# Shaping a minibinder for a DUF1778 domain-containing protein

A lone tryptophan marks the binding site on this target, a DUF1778 domain-containing protein. It sits on a helix that leads through a proline-rich loop into another helix, where leucines and alanines lie among arginines. The binder is a 92-residue miniprotein that faces this stretch with helices and strands.

Target sequence: MTVLKKQRIDLRLTPDDKSMIEEAAALTNQSMTQFMVSSASAHAAEVIEQHRRLQLNEESWNQVMEAISNPPEPNERLRQAARRLRDME

Starting binder: MSLVDFLLRALSAIARLIEIAKGTNLKVEKLEPEFDRESKRVAIVLVLGFVEDGEVKARITIKFEYRVENYGPKHEEMVQVMVDELREMNND

All structures and effects on binding described here are computed rather than measured, so they may be mistaken. Each variant is compared with the parent sequence, meaning the highest-ranked design up to that point.

## I60A

Problem: What happens when binder Ile60, on strand 3, shrinks to alanine?

Solution: I60A ranks about level with the parent sequence and is not kept. Isoleucine rests against target Trp61, whereas alanine makes no lasting contact with the target. That contact appears dispensable in this background.

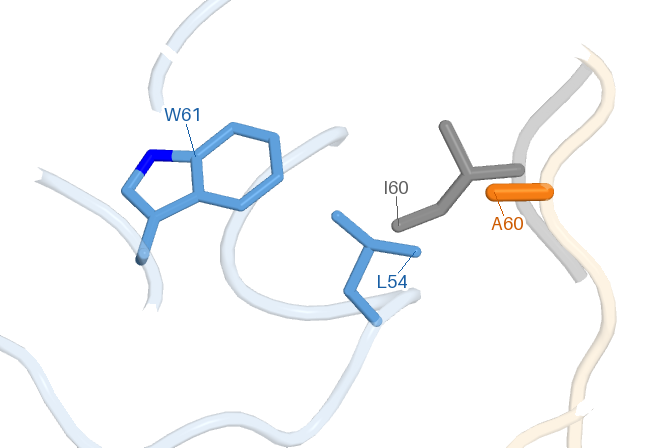
I60A beside target Leu54 and Trp61, with the old side chain in gray, the new one in orange and target residues in blue. Only one of the repeated predictions is pictured each time, with dashes for its possible hydrogen bonds; the discussion ignores those that don't recur across predictions.

## M89Q

Problem: How does glutamine compare with binder Met89 on helix 2?

Solution: M89Q leaves the ranking essentially unchanged, so methionine stays. Methionine lies against target Arg77 and Leu78. Glutamine keeps the first contact, loses the second and hydrogen-bonds to target Asn75, which suggests an even trade of nonpolar packing for a polar bond.

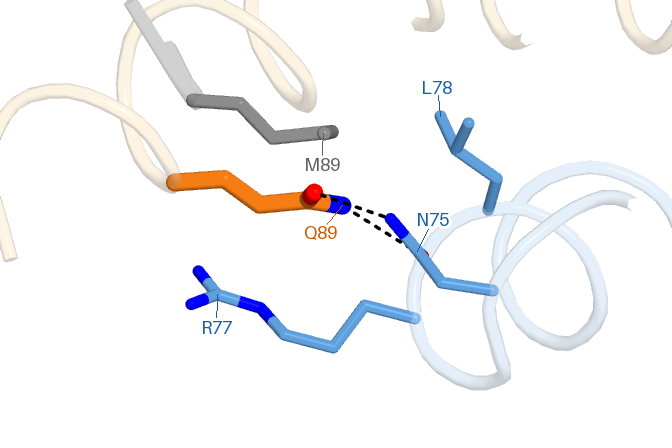
M89Q with target Asn75, Arg77 and Leu78.

## M82D

Problem: What follows from placing aspartate at binder Met82, in helix 2?

Solution: M82D ranks far lower and is dropped. Methionine covers target Ala81, Ala82 and Leu85, while the variant cannot be placed reliably on the target. A likely reason is that a short, charged side chain must give up water to enter this nonpolar patch and gains little in return.

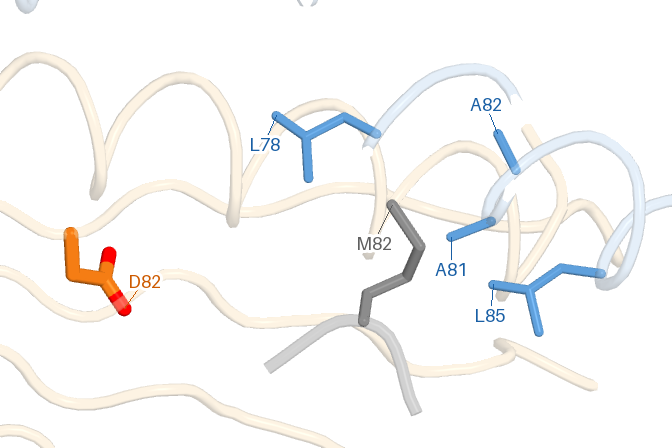
M82D overlaid on the parent's pose, near target Leu78, Ala81, Ala82 and Leu85.

## E88L

Problem: Does it matter if binder Glu88, on helix 2, becomes leucine?

Solution: With E88L the rank hardly moves, and the parent sequence stands. Both side chains only graze target Arg77, so the position is probably too peripheral for a hydrophobic group to find much to cover.

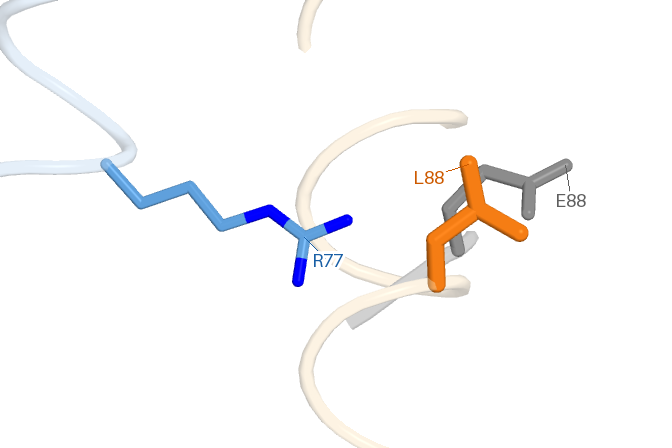
E88L next to target Arg77.

## D53E

Problem: What does lengthening binder Asp53, a loop residue, to glutamate do?

Solution: D53E roughly ties with the parent sequence and is set aside. The change preserves the negative charge and adds reach, but neither residue holds a steady contact with the target.

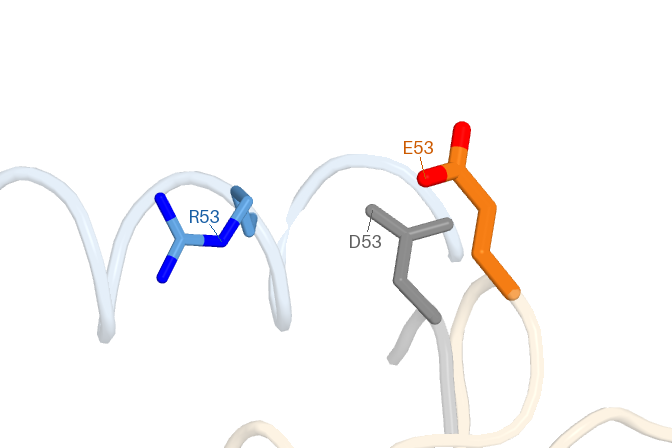
D53E shown with target Arg53.

## D5P/A13V/I20A

Problem: How does binder helix 1 respond to proline at position 5, valine at 13 and alanine at 20?

Solution: D5P/A13V/I20A ranks lower, and none of it is kept. In the parent, binder Asp5 forms a salt bridge with target Arg86, binder Ala13 meets target Pro71, and binder Ile20 meets target Gln63. The variant has no dependable modelled placement. Proline removes the charge and may disturb the helix, valine may crowd the target loop, and alanine offers less surface, but their effects cannot be separated.

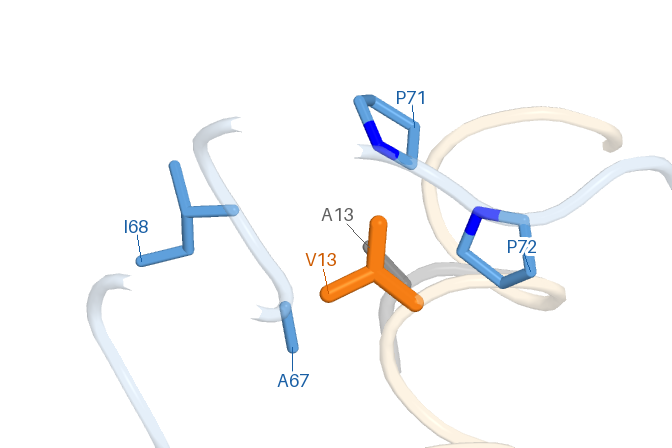
A13V among target Ala67, Ile68, Pro71 and Pro72.

## V4L

Problem: What is the effect of enlarging binder Val4, early in helix 1, to leucine?

Solution: V4L ranks about the same, so valine remains. Either residue touches target Ala82, Leu85, Arg86 and Glu89. The site seems to have room for a slightly larger hydrophobic group without rewarding it.

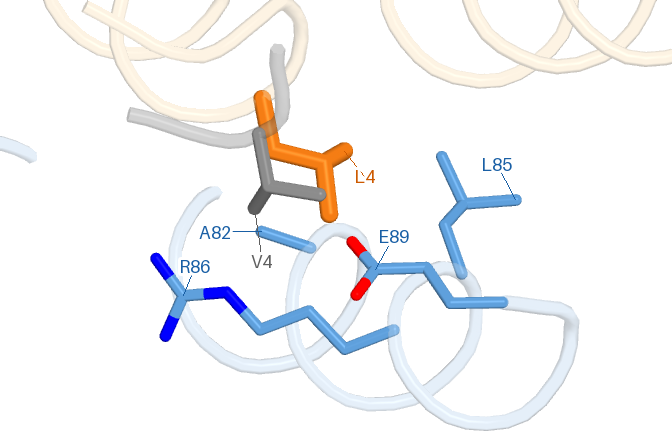
V4L against target Ala82, Leu85, Arg86 and Glu89.

## R9N/E52R/K74D

Problem: What happens when binder Arg9 on helix 1 loses its charge, while Glu52 on strand 2 and Lys74 on helix 2 reverse theirs?

Solution: R9N/E52R/K74D ranks lower and is discarded. The original contacts are faint: binder Arg9 with target Pro71, binder Glu52 with target Arg53 and Asn57, and binder Lys74 with target Met88 and Glu89. How the variant sits is uncertain. The reversals could bring like charges near target Arg53 and Glu89, so repulsion is plausible, though no single change can be blamed.

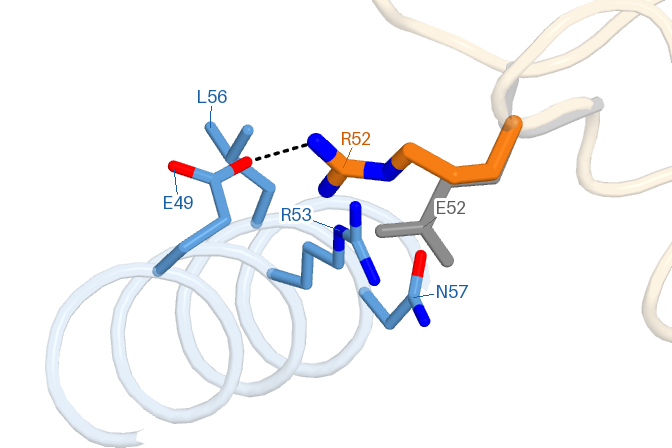
E52R with target Glu49, Arg53, Leu56 and Asn57.

## T24S

Problem: How does serine fare in place of binder Thr24, in the loop after helix 1?

Solution: T24S makes no real difference to the rank and is not adopted. Threonine brushes target Ser60 and Gln63, and serine brushes only Ser60. The hydroxyl group survives, and the missing methyl group apparently contributes little.

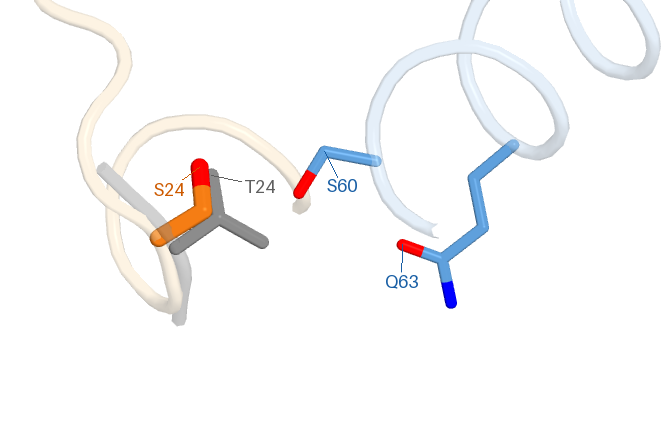
T24S near target Ser60 and Gln63.

## L11K

Problem: What does lysine do at binder Leu11, within helix 1?

Solution: L11K ranks far lower, leaving the parent sequence in place. Leucine sits against target Leu78, and with lysine no trustworthy complex emerges. A charge in these hydrophobic surroundings probably disrupts the interface, the binder's own packing, or both.

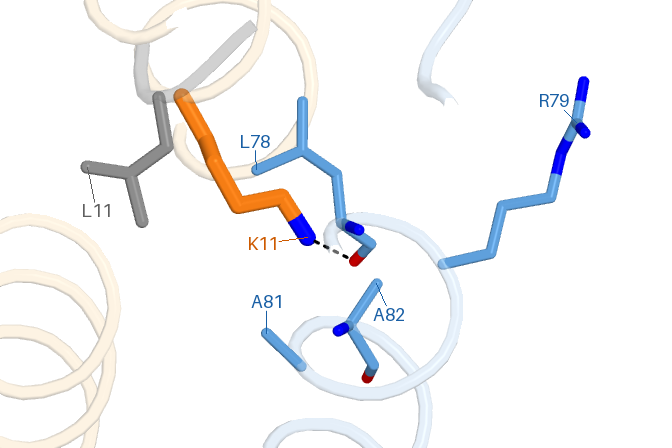
L11K beside target Leu78, Arg79, Ala81 and Ala82.

## M89D

Problem: How is a negative charge received at binder Met89?

Solution: M89D ranks on a par with the parent sequence, which is retained. Like glutamine, aspartate gives up target Leu78, stays against target Arg77 and hydrogen-bonds to target Asn75. The contrast with M82D suggests that this end of binder helix 2 has polar enough neighbours to accommodate an acid.

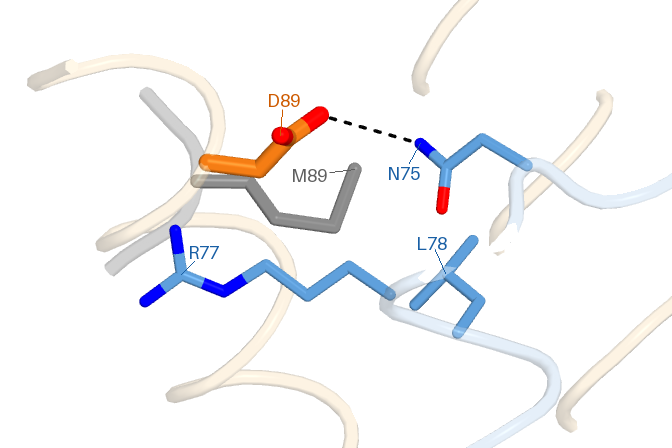
M89D with target Asn75, Arg77 and Leu78.

## V4L/L26I/M82I

Problem: What comes of exchanging hydrophobic residues at binder Val4, Leu26 and Met82 together?

Solution: V4L/L26I/M82I ranks lower and is not carried forward. In the parent, binder Val4 and Met82 both touch target Ala82 and Leu85, while binder Leu26, on strand 1, skims target Ser60 and Val64. The variant's contacts cannot be assigned with confidence. Because V4L alone is neutral, suspicion falls on the isoleucines or on the combination. Isoleucine branches close to the backbone and may fit poorly where flexible methionine lies.

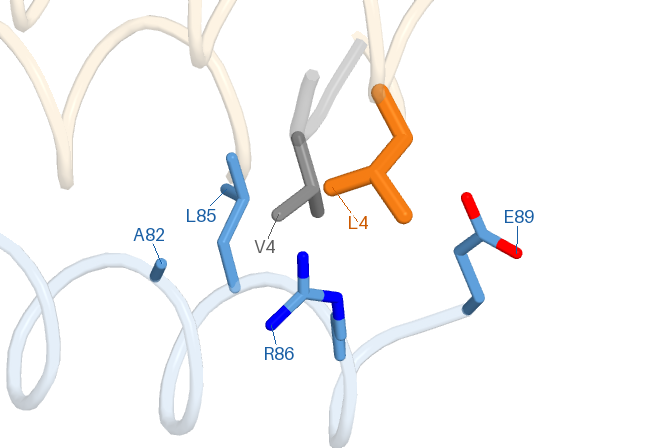
V4L near target Ala82, Leu85, Arg86 and Glu89.

## L3I/L17I/E77H

Problem: What comes of isoleucines at binder positions 3 and 17 on helix 1, together with histidine at 77 on helix 2?

Solution: L3I/L17I/E77H ranks higher and becomes the parent sequence. Binder position 3 still only grazes target Glu89, and binder His77 meets target Met88 as glutamate does. Binder Ile17 keeps leucine's contact with target Val64 but loses target Ala67. Elsewhere, binder Ile20 gains target Ser60 and binder Phe64 gains target Ile68. The binder may settle more snugly along this target helix, although the credit belongs to the changes as a group.

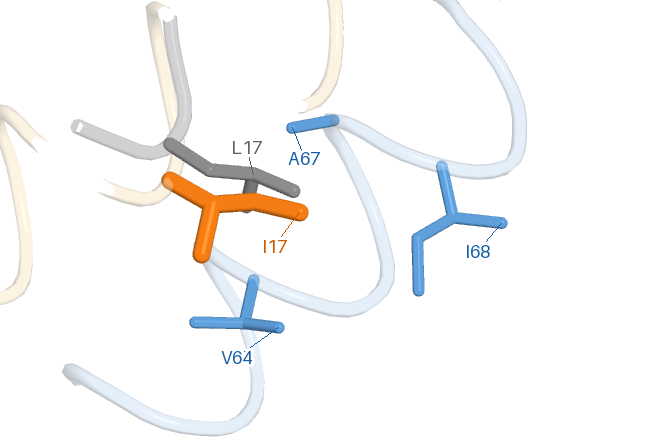
L17I with target Val64, Ala67 and Ile68.

## I60A

Problem: How does alanine at binder position 60 fare alongside Ile3, Ile17 and His77?

Solution: Here I60A ranks higher, and it joins the parent sequence. Alanine now touches target Trp61 just as isoleucine does, and binder Asn25 recovers the hydrogen bond to target Asn57 seen in the starting design. The smaller side chain may let the bulky ring approach the binder's sheet. The same change is neutral in the starting binder, so its value appears to depend on the surrounding sequence.

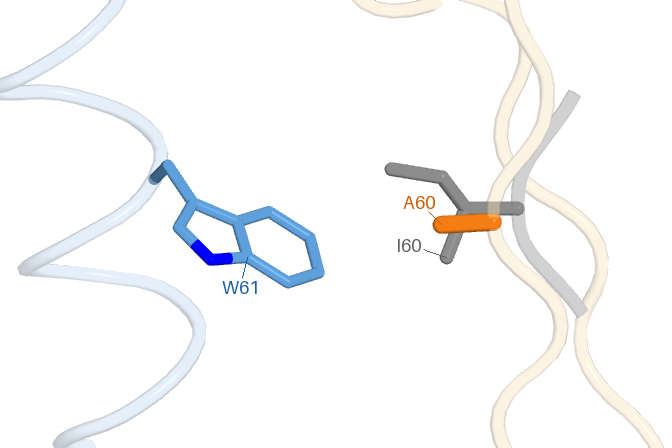
I60A facing target Trp61.

## I3K/V4R/A13D

Problem: What happens when binder Ile3, Val4 and Ala13, all on helix 1, become charged?

Solution: I3K/V4R/A13D ranks far lower and is rejected. In the parent, binder Ile3 lightly touches target Glu89, binder Val4 lies against target Ala82 and Arg86, and binder Ala13 against target Pro71. The variant yields no reliable arrangement. Arginine might be repelled by target Arg86, and aspartate is a poor partner for a proline ring, but neither is tested alone.

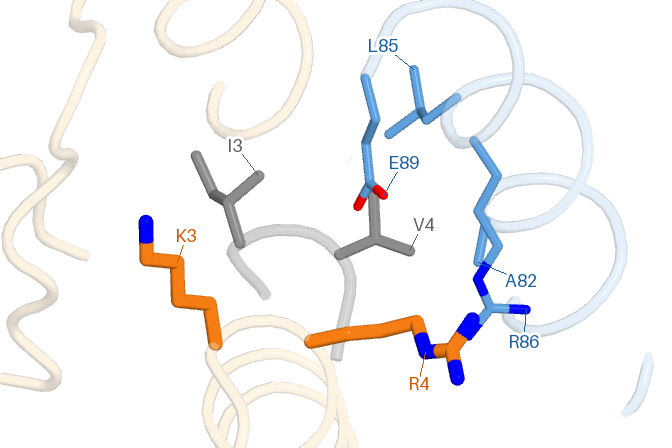
V4R and I3K overlaid on the parent's pose, with target Ala82, Leu85, Arg86 and Glu89.

## H77E

Problem: What does returning binder His77 to glutamate do?

Solution: The ranking holds about steady with H77E, and histidine stays. Contact with target Met88 becomes marginal, and a salt bridge between binder Glu52 and target Arg53 disappears. Neither seems essential here, which suggests that histidine is not the main source of the gain from L3I/L17I/E77H.

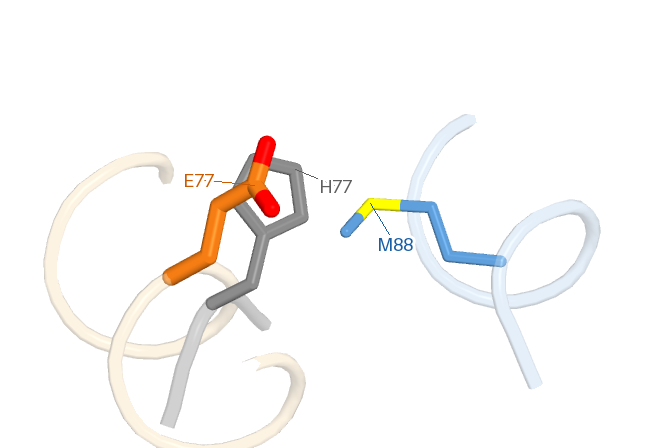
H77E next to target Met88.

## L11G

Problem: What follows when binder Leu11 becomes glycine, which has no side chain?

Solution: L11G ranks higher and is carried forward. Glycine retains only a trace of leucine's contact with target Leu78, but binder Met82 shifts onto that residue, leaving target Ala81 and Ala82. Binder Leu7 gains target Leu85 and binder Leu26 gains target Ser60, while binder Met78 loses target Glu89.

Glycine usually destabilizes a helix, so the benefit probably comes from space that lets neighbours repack. This reading also fits L11K, which keeps the bulk and adds a charge.

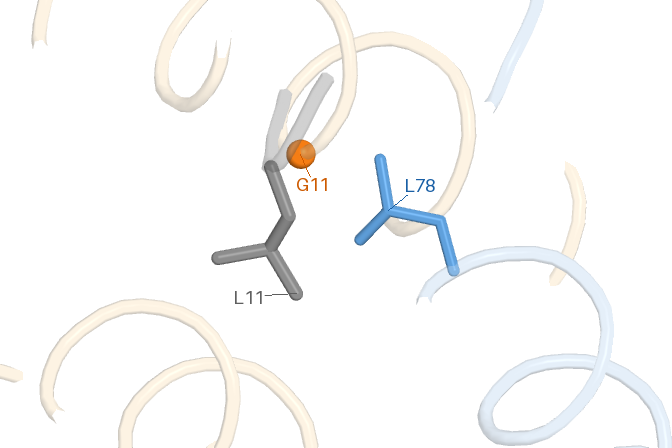
L11G beside target Leu78.

## V4T/R9K/M89Q

Problem: How do threonine at binder position 4, lysine at 9 and glutamine at 89 fare together?

Solution: V4T/R9K/M89Q ranks about even with the parent sequence and is not kept. Binder Thr4 preserves valine's contacts with target Ala82, Leu85 and Arg86, and hydrogen-bonds to target Glu89. Binder Lys9 has less contact with target Pro71 than arginine does. Binder Gln89 again trades target Leu78 for a hydrogen bond to target Asn75. The polar gains and packing losses may simply cancel.

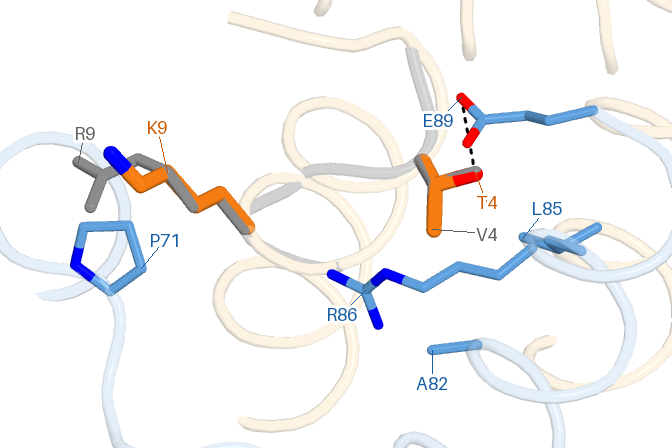
V4T and R9K with target Pro71, Ala82, Leu85, Arg86 and Glu89.

## L3I/L11G/L17I/I60A/E77H

The best design overall carries these five changes and ranks far higher than the starting binder. Its interface is predicted with confidence.

Final binder: MSIVDFLLRAGSAIARIIEIAKGTNLKVEKLEPEFDRESKRVAIVLVLGFVEDGEVKARATIKFEYRVENYGPKHEHMVQVMVDELREMNND

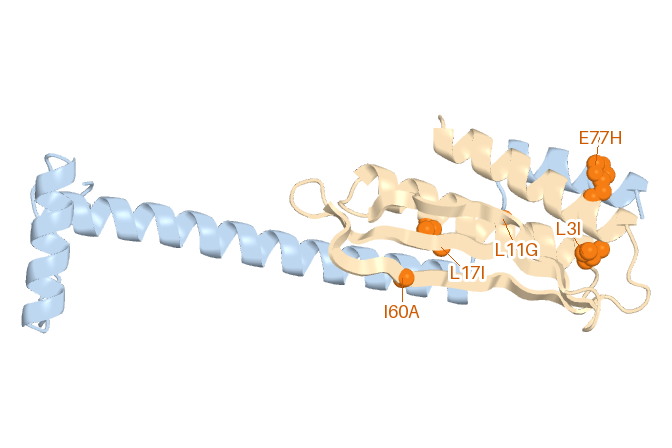
The whole final complex, with the target in pale blue, the binder in pale orange and side chains that differ from the start as orange spheres.

## What this target wants from a binder

Along the target helix bearing Trp61, the predictions favor a close-fitting nonpolar surface. Binder Phe50, Ala60 and Ile62 meet the tryptophan, with the small alanine preferred once L3I/L17I/E77H is present. Binder Ile17, Ile20 and Leu48 cover target Val64, and binder Ile62 and Phe64 cover target Ile68. Binder Arg9, Ser12, Ala13 and Arg16 line the target loop at Pro71 and Pro72.

On the following target helix, Leu78, Ala82 and Leu85 call for hydrophobic partners, supplied by binder Val4, Leu7, Leu8, Met78, Val81 and Met82. Glycine is favored over leucine or lysine at binder position 11, apparently because it leaves room.

Polar contacts frame these patches. Binder Asp5 pairs with target Arg86, binder Glu52 with target Arg53, and binder Glu85 and Asp92 with target Arg77, while binder Asn25 hydrogen-bonds to target Asn57. Binder positions 24, 53, 77, 88 and 89 tolerate the alternatives tried.

The predictions argue most clearly against aspartate at binder position 82 and lysine at 11. With less certainty about the individual changes, they also disfavor charging the nonpolar positions of helix 1, putting proline into it, or reversing charges at the rim. They favor an uncharged, uncrowded centre, bordered by acidic side chains that face the target's arginines.